# Substitutions in a minibinder against a Nocardioides transcriptional regulator

An arginine on a loop, with a second arginine beside it, gave a positively charged edge to a largely nonpolar site on the target, a helix-turn-helix transcriptional regulator from Nocardioides. All structures and binding outcomes here were computed, not measured.

Target sequence: MPETAPPTTPQASSTGAPTDGSTASTLALSAREAQVIGLIVQGLSNDEIAATVFLSINSVKTYIRTAYRKIGVTRRAQAVVWGMTHGFAPDQGNGSRPD

Starting 80-residue minibinder: PSPSEEIDEEIDDIITTFAIDYQKEMGEKGIGFLEFLANEARYDAEAARAYEHMVPEKMKGIFEDFLERLEAALAKKAAQ

Co-folded model of the target and the binder:
Amino acid sequence: MPETAPPTTPQASSTGAPTDGSTASTLALSAREAQVIGLIVQGLSNDEIAATVFLSINSVKTYIRTAYRKIGVTRRAQAVVWGMTHGFAPDQGNGSRPD
Amino acid sequence: PSPSEEIDEEIDDIITTFAIDYQKEMGEKGIGFLEFLANEARYDAEAARAYEHMVPEKMKGIFEDFLERLEAALAKKAAQ
Repeated sequence: MPETAPPTTPQASSTGAPTDGSTASTLALSAREAQVIGLIVQGLSNDEIAATVFLSINSVKTYIRTAYRKIGVTRRAQAVVWGMTHGFAPDQGNGSRPD
Repeated sequence: PSPSEEIDEEIDDIITTFAIDYQKEMGEKGIGFLEFLANEARYDAEAARAYEHMVPEKMKGIFEDFLERLEAALAKKAAQ
């Protein structure tokens, strides 16, 4: 089975307002957004994420909101489960935070 | 920052904490229950409690603590 088929043809209905934002969620994550999602899956709080990536907490919240829209979730718990099934799972035994 | 948003964030934190521990124990076998926790448990803690038989015996204490915290947070949300 070929696994390299890029999505080349959206439904090309020749309408003037295609809603293409709903179909390219995972492929559209920026590097920063993917980094933030990975930290969320590891269980870091927004403050911990901000310290890790050297951004203000407001900037982190903006990246989170944009990432959630792109992956199609509205809640943090949904984002964590999404990441666990899309290659962001925490592979570090105890999650490396039980201190 | 509304009080409703703060309670929703608290509920998400409670669910996320349990979800990470559960996934560590169950691996990919637990994904179906994790999806229920993420999408449905926030609306109905009694439904989550009915799934106690899906929780390994070693995690029953952690699961009970999770349910108590979830019920308390949902009660705060209902009072708002």

On binder helix 1, Asp12 lay against target Arg75 and Arg76, Ile15 against Ala77, Ile20 against Gly43 and Val80, and Gln23 against Met84. On helix 2, Ile31 met target Thr85, Leu34 met Met84, Ala38 met Ala77 and Gln78, and Asn39 hydrogen-bonded to Gln78. The binder's loop residue Arg42 sat beside target Arg75. This design was the first running best, and every substitution was made in the binder.

## Trial 1: Asp12Met + Ile31Thr

Versus the running best, Asp12Met + Ile31Thr was predicted to bind far worse. Asp12 had faced the target's arginine pair and Ile31 its Thr85, but the variant could not be placed reliably. Losing either the negative charge or the nonpolar bulk may have been responsible.

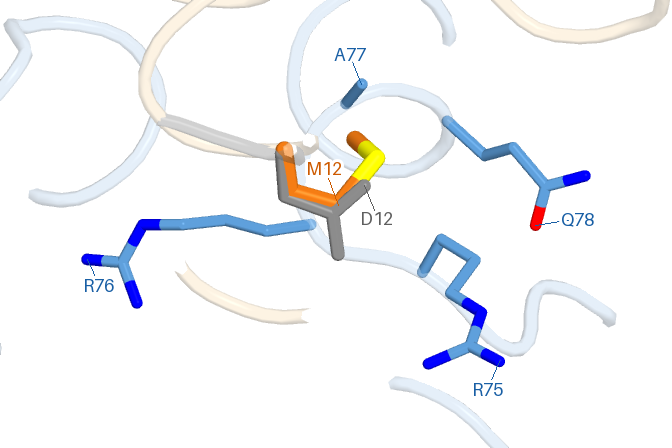
Asp12Met overlaid on the earlier pose near target Arg75 and Arg76, with the old side chain gray, the new one orange and target residues blue. Throughout, dashed lines are the polar contacts of just the one model drawn; a bond that most other predictions lack is treated as absent in the text.

## Trial 2: Ala19Tyr

The prediction classed Ala19Tyr as strongly affinity-reducing. Ala19, on helix 1, had made no consistent target contact, and tyrosine left the binding mode uncertain. There was probably too little room for a ring.

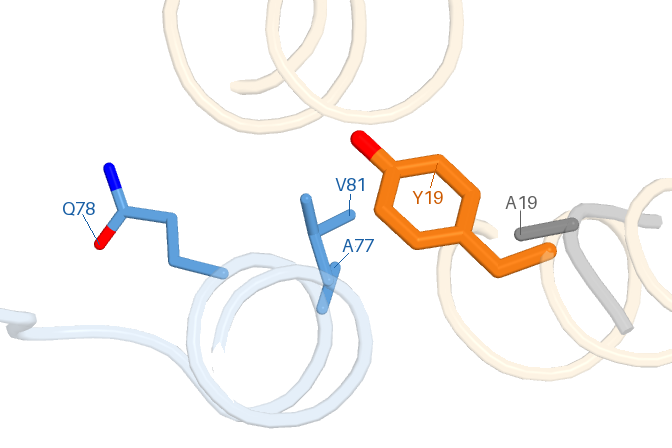
Ala19Tyr with target Ala77, Gln78 and Val81.

## Trial 3: Arg42Asp

Arg42Asp in the binder was expected to leave affinity about the same. Aspartate turned a like-charge approach to target Arg75 into a salt bridge. The contacts did not explain why this brought no gain, and the substitution was not kept.

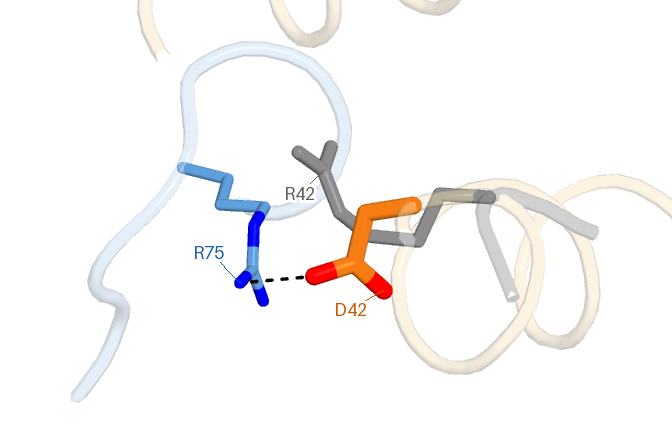
Arg42Asp beside target Arg75.

## Trial 4: Asp12Gln + Glu35Asp

Asp12Gln + Glu35Asp came out far worse than the running best in predicted binding. No dependable complex emerged. Glutamine removed the charge facing target Arg75 and Arg76, while aspartate shortened a helix 2 residue that had only grazed target Val81.

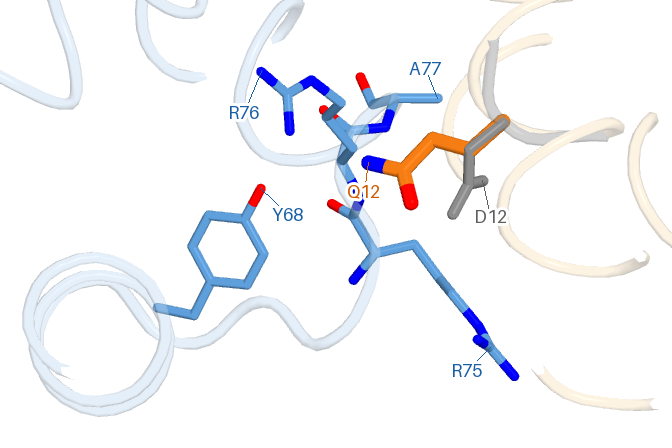
Asp12Gln overlaid on the earlier pose near target Arg75, Arg76 and Ala77.

## Trial 5: Ile20Tyr + Ala38Met

Against the running best, Ile20Tyr + Ala38Met was modelled as binding far worse. Both side chains grew where the partners already touched, at target Gly43 and Val80 and at Ala77 and Gln78, respectively. Crowding could explain why the variant found no convincing placement.

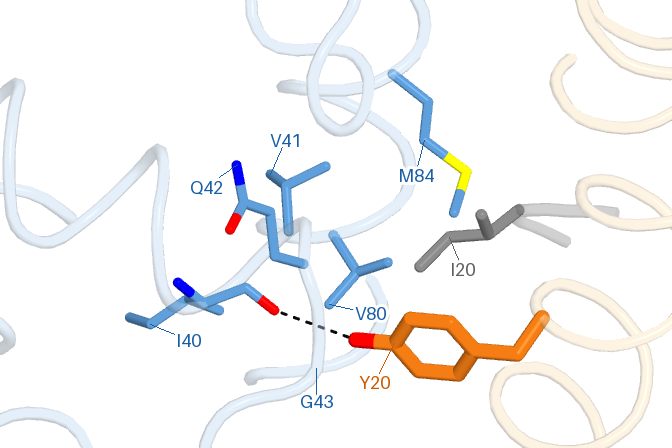
Ile20Tyr with target Gly43, Val80 and Met84.

## Trial 6: Gln23Tyr

Gln23Tyr was classed as strongly affinity-enhancing in the prediction and became the running best. Glutamine had touched only target Met84, whereas tyrosine also reached Ala89 and Pro90, a nonpolar patch that plausibly suited a broad ring. Elsewhere, binder Asp12 gained a salt bridge to target Arg75, Ile31 reached Met84, and Glu35 settled against Val81.

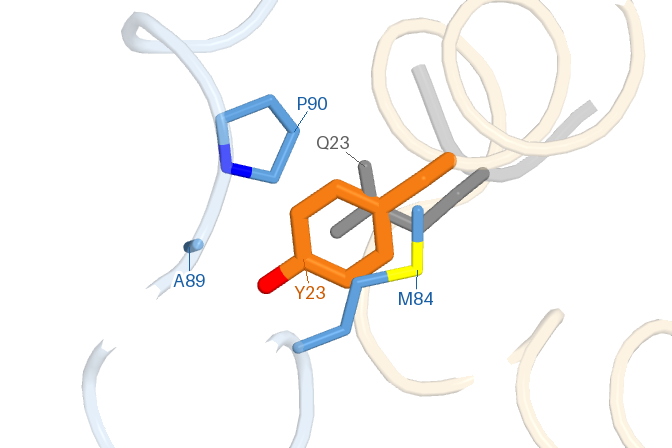
Gln23Tyr with target Met84, Ala89 and Pro90.

## Trial 7: Asp12Pro + Glu25Asp

Asp12Pro + Glu25Asp was expected to lower affinity. Proline, uncharged and awkward within a helix, gave up the salt bridge to target Arg75 and only brushed Arg76. The binder shifted, bringing its Thr16 against target Arg76 and Ala77 and drawing its Leu34 off Val81. Position 25 stayed out of contact.

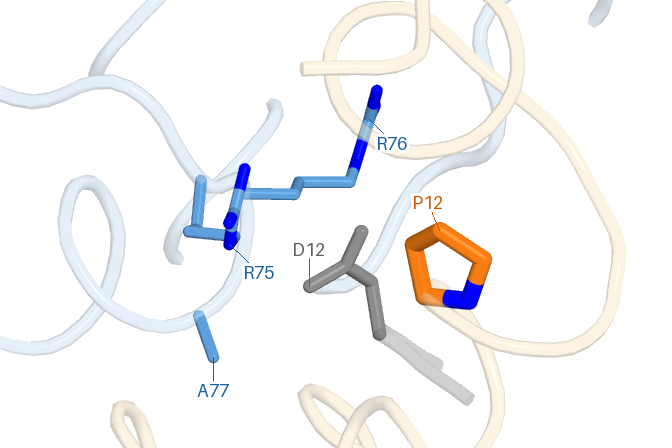
Asp12Pro with target Arg75, Arg76 and Ala77.

## Trial 8: Leu34Tyr + Arg42Lys

For Leu34Tyr + Arg42Lys, computed binding was far worse than the running best's. Leu34 had rested on target Val81 and Met84, and the variant had no trustworthy pose. Since lysine preserved the charge at position 42, the bulky tyrosine seemed the likelier cause, though it was not tested alone.

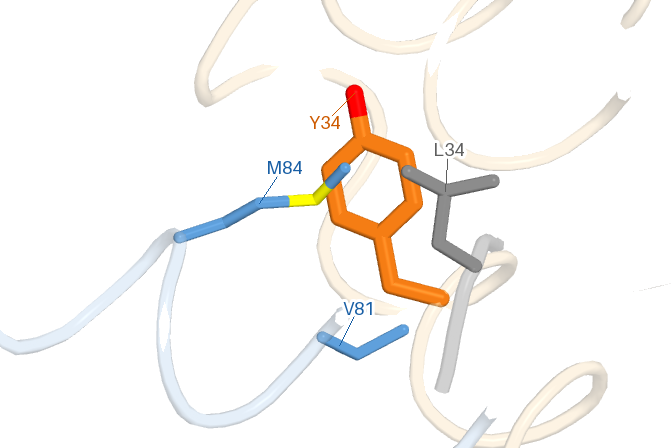
Leu34Tyr overlaid on the earlier pose near target Val81 and Met84.

## Trial 9: Thr16Trp + Leu34Met

Versus the running best, Thr16Trp + Leu34Met was predicted to bind far worse. On helix 1, Thr16 had touched target Val80; tryptophan instead spread across Gly43, Leu44, Ser45, Arg76 and Ala77. Methionine kept leucine's partners. The binder shifted, and although its Ile20 gained target Gly43 and Val80, Asp12 lost its salt bridge, Tyr23 lost Ala89 and Ile31 lost Thr85. The new contacts apparently did not repay those losses.

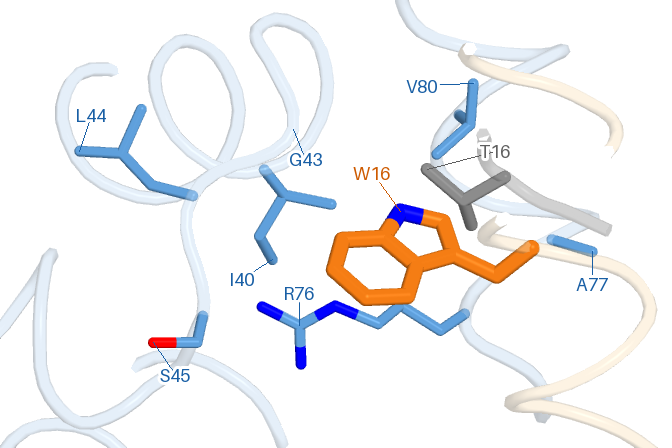
Thr16Trp with target Gly43, Leu44, Ser45, Arg76, Ala77 and Val80.

## Trial 10: Asp12Trp

The calculation classed Asp12Trp as strongly affinity-reducing. Replacing the salt-bridge partner of target Arg75 was enough on its own to leave the complex unresolved. A small acid probably suited the arginine pair better than a large neutral ring.

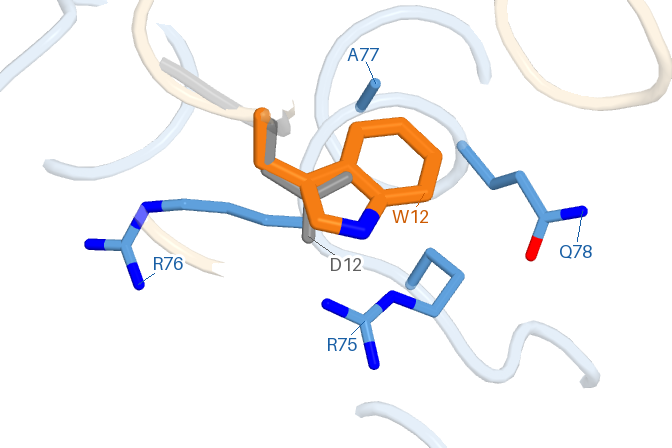
Asp12Trp overlaid on the earlier pose near target Arg75 and Arg76.

## Trial 11: Asp12Tyr + Tyr23Ile

Asp12Tyr + Tyr23Ile was expected to lower affinity sharply. It removed both the acid facing target Arg75 and the ring covering target Met84, Ala89 and Pro90, and no reliable arrangement remained.

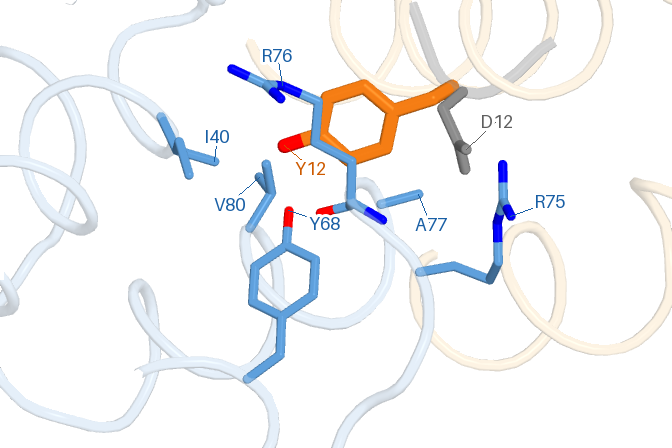
Asp12Tyr overlaid on the earlier pose near target Arg75, Arg76 and Ala77.

## Trial 12: Ile31Phe + Arg42Pro

Ile31Phe + Arg42Pro came out better than the running best in predicted binding, and both were carried forward. Phenylalanine offered a larger surface to the same target residues, Met84 and Thr85, while proline touched Arg75 without a like charge. Either could have helped. Binder Asp8 gained a salt bridge to target Arg75, Asp12 reached Ala77 and Tyr23 reached Gln92, while Glu35 left Val81 and Ala38 left Ala77.

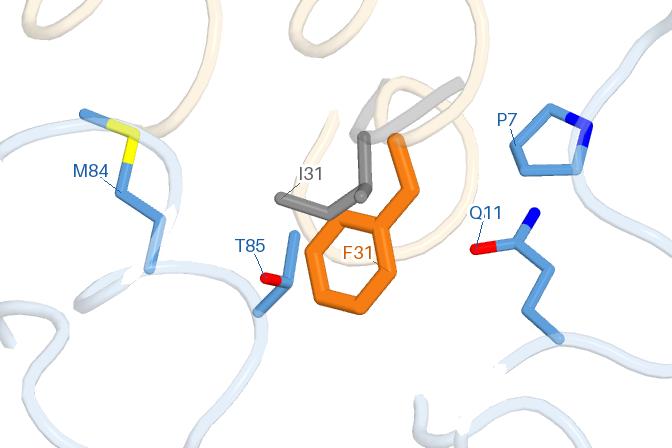
Ile31Phe near target Met84 and Thr85, with the old binder overlaid on the new pose.

## Trial 13: Thr16Val + Thr17Lys

Compared with the running best, Thr16Val + Thr17Lys was modelled as binding better, and both were kept. Valine retained target Val80 and added Ala77, plausibly because a methyl suited them better than a hydroxyl. Position 17 made no lasting contact before or after, but a contribution could not be excluded. Binder Asp8 lost its salt bridge, and Tyr23 lost target Gln92.

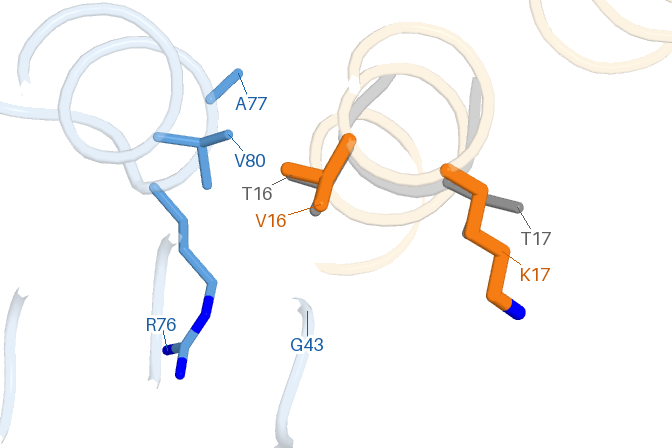
Thr16Val + Thr17Lys with target Gly43, Arg76, Ala77 and Val80.

## Trial 14: Asp12Thr + Leu34Ile

Asp12Thr + Leu34Ile was predicted to be strongly affinity-reducing. Asp12 had held target Arg75 by a salt bridge and the Arg76 backbone by a hydrogen bond, and Leu34 had covered Val81 and Met84. The variant's placement was uncertain, perhaps through lost charge or because beta-branched residues fit these helices poorly.

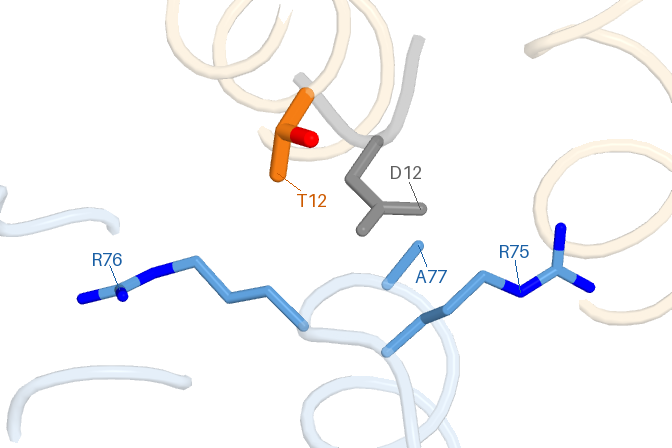
Asp12Thr with target Arg75, Arg76 and Ala77.

## Trial 15: Glu25Ile + Ala38Met

Glu25Ile + Ala38Met was expected to lower affinity greatly. Position 25 remained outside the interface. Methionine added target Ala77 to alanine's Gln78 and Val81, but binder Leu34 lost Val81 and Met84, and Asn39 lost its hydrogen bond. The longer side chain may have propped helix 2 away.

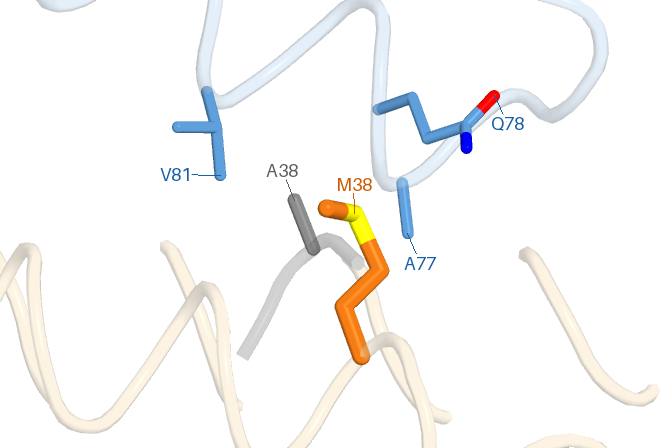
Ala38Met with target Ala77, Gln78 and Val81.

## Trial 16: Glu28Tyr + Ala38Phe

With the running best as reference, Glu28Tyr + Ala38Phe gave far worse computed binding. No credible pose was obtained. Glu28, on helix 2, had lacked a regular target partner, whereas Ala38 had sat against target Gln78 and Val81, again suggesting crowding there.

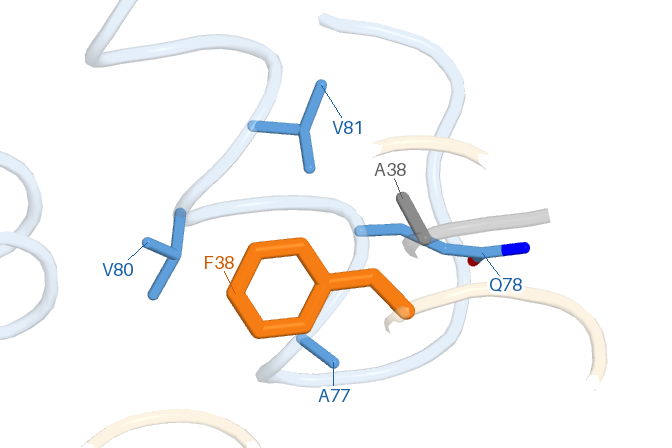
Ala38Phe with target Ala77, Gln78, Val80 and Val81.

## Trial 17: Glu28Trp + Leu34Gly

Versus the running best, Glu28Trp + Leu34Gly was predicted to bind far worse. Tryptophan only skimmed target Met84 and Gln92. Glycine lost Met84 and scarcely reached Val81, probably leaving a gap and loosening the helix. Binder Tyr23 lost target Pro90, although Val16 gained Arg76 and Ala38 gained Ala77.

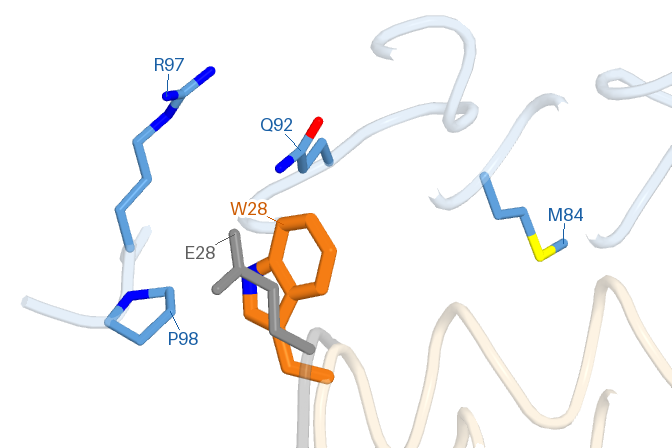
Glu28Trp with target Met84 and Gln92.

## Trial 18: Lys24Tyr + Asn39Ile

The prediction classed Lys24Tyr + Asn39Ile as strongly affinity-reducing. On helix 1, tyrosine kept lysine's contact with target Gln92. Isoleucine could not hydrogen-bond to target Gln78, and binder Leu34 came away from Val81 and Met84. New salt bridges, from binder Asp8 to target Arg75 and from binder Glu9 and Asp13 to Arg76, apparently did not compensate.

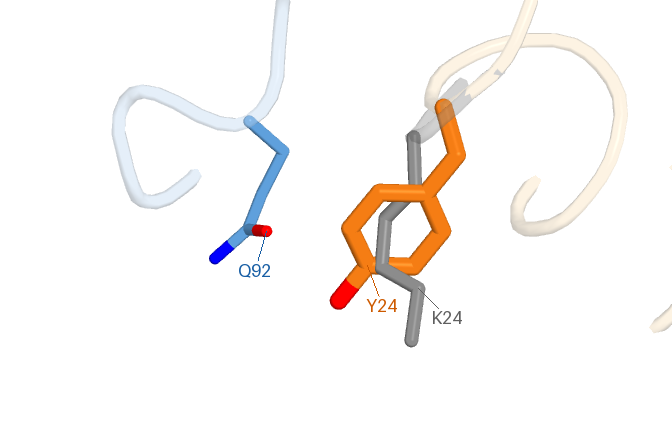
Lys24Tyr beside target Gln92.

## What the predictions favored

The overall best came from trial 13 and carried Thr16Val + Thr17Lys + Gln23Tyr + Ile31Phe + Arg42Pro. It was predicted to bind far better than the start, with a confidently modelled interface.

Final sequence: PSPSEEIDEEIDDIIVKFAIDYYKEMGEKGFGFLEFLANEAPYDAEAARAYEHMVPEKMKGIFEDFLERLEAALAKKAAQ

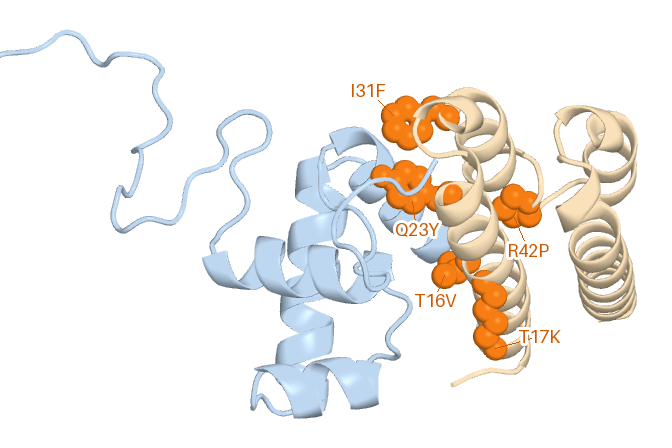
The final complex, with the target pale blue, the binder pale orange and side chains that differ from the start as orange spheres.

At the charged edge, the predictions favored binder Asp12 against target Arg75 and Arg76. Every variant replacing it fared worse, though only tryptophan was tested alone. Additional salt bridges to these arginines did not guarantee a gain.

Across the nonpolar surface, the clearest preference was for binder Tyr23 over target Met84, Ala89 and Pro90. Binder Ile15 and Val16 covered target Ala77 and Val80, Phe31 covered Met84 and Thr85, and neutral Pro42 bordered Arg75, although the support for Val16, Phe31 and Pro42 came from paired substitutions. Along helix 2, paired trials also pointed to keeping Leu34 on target Val81 and Met84, a small Ala38, and Asn39 hydrogen-bonded to Gln78.

The predictions disfavored removing the acid at binder position 12, adding bulk at 16, 19 or 38, and reshaping Leu34. Larger side chains appeared useful where they extended the interface while leaving both helices seated.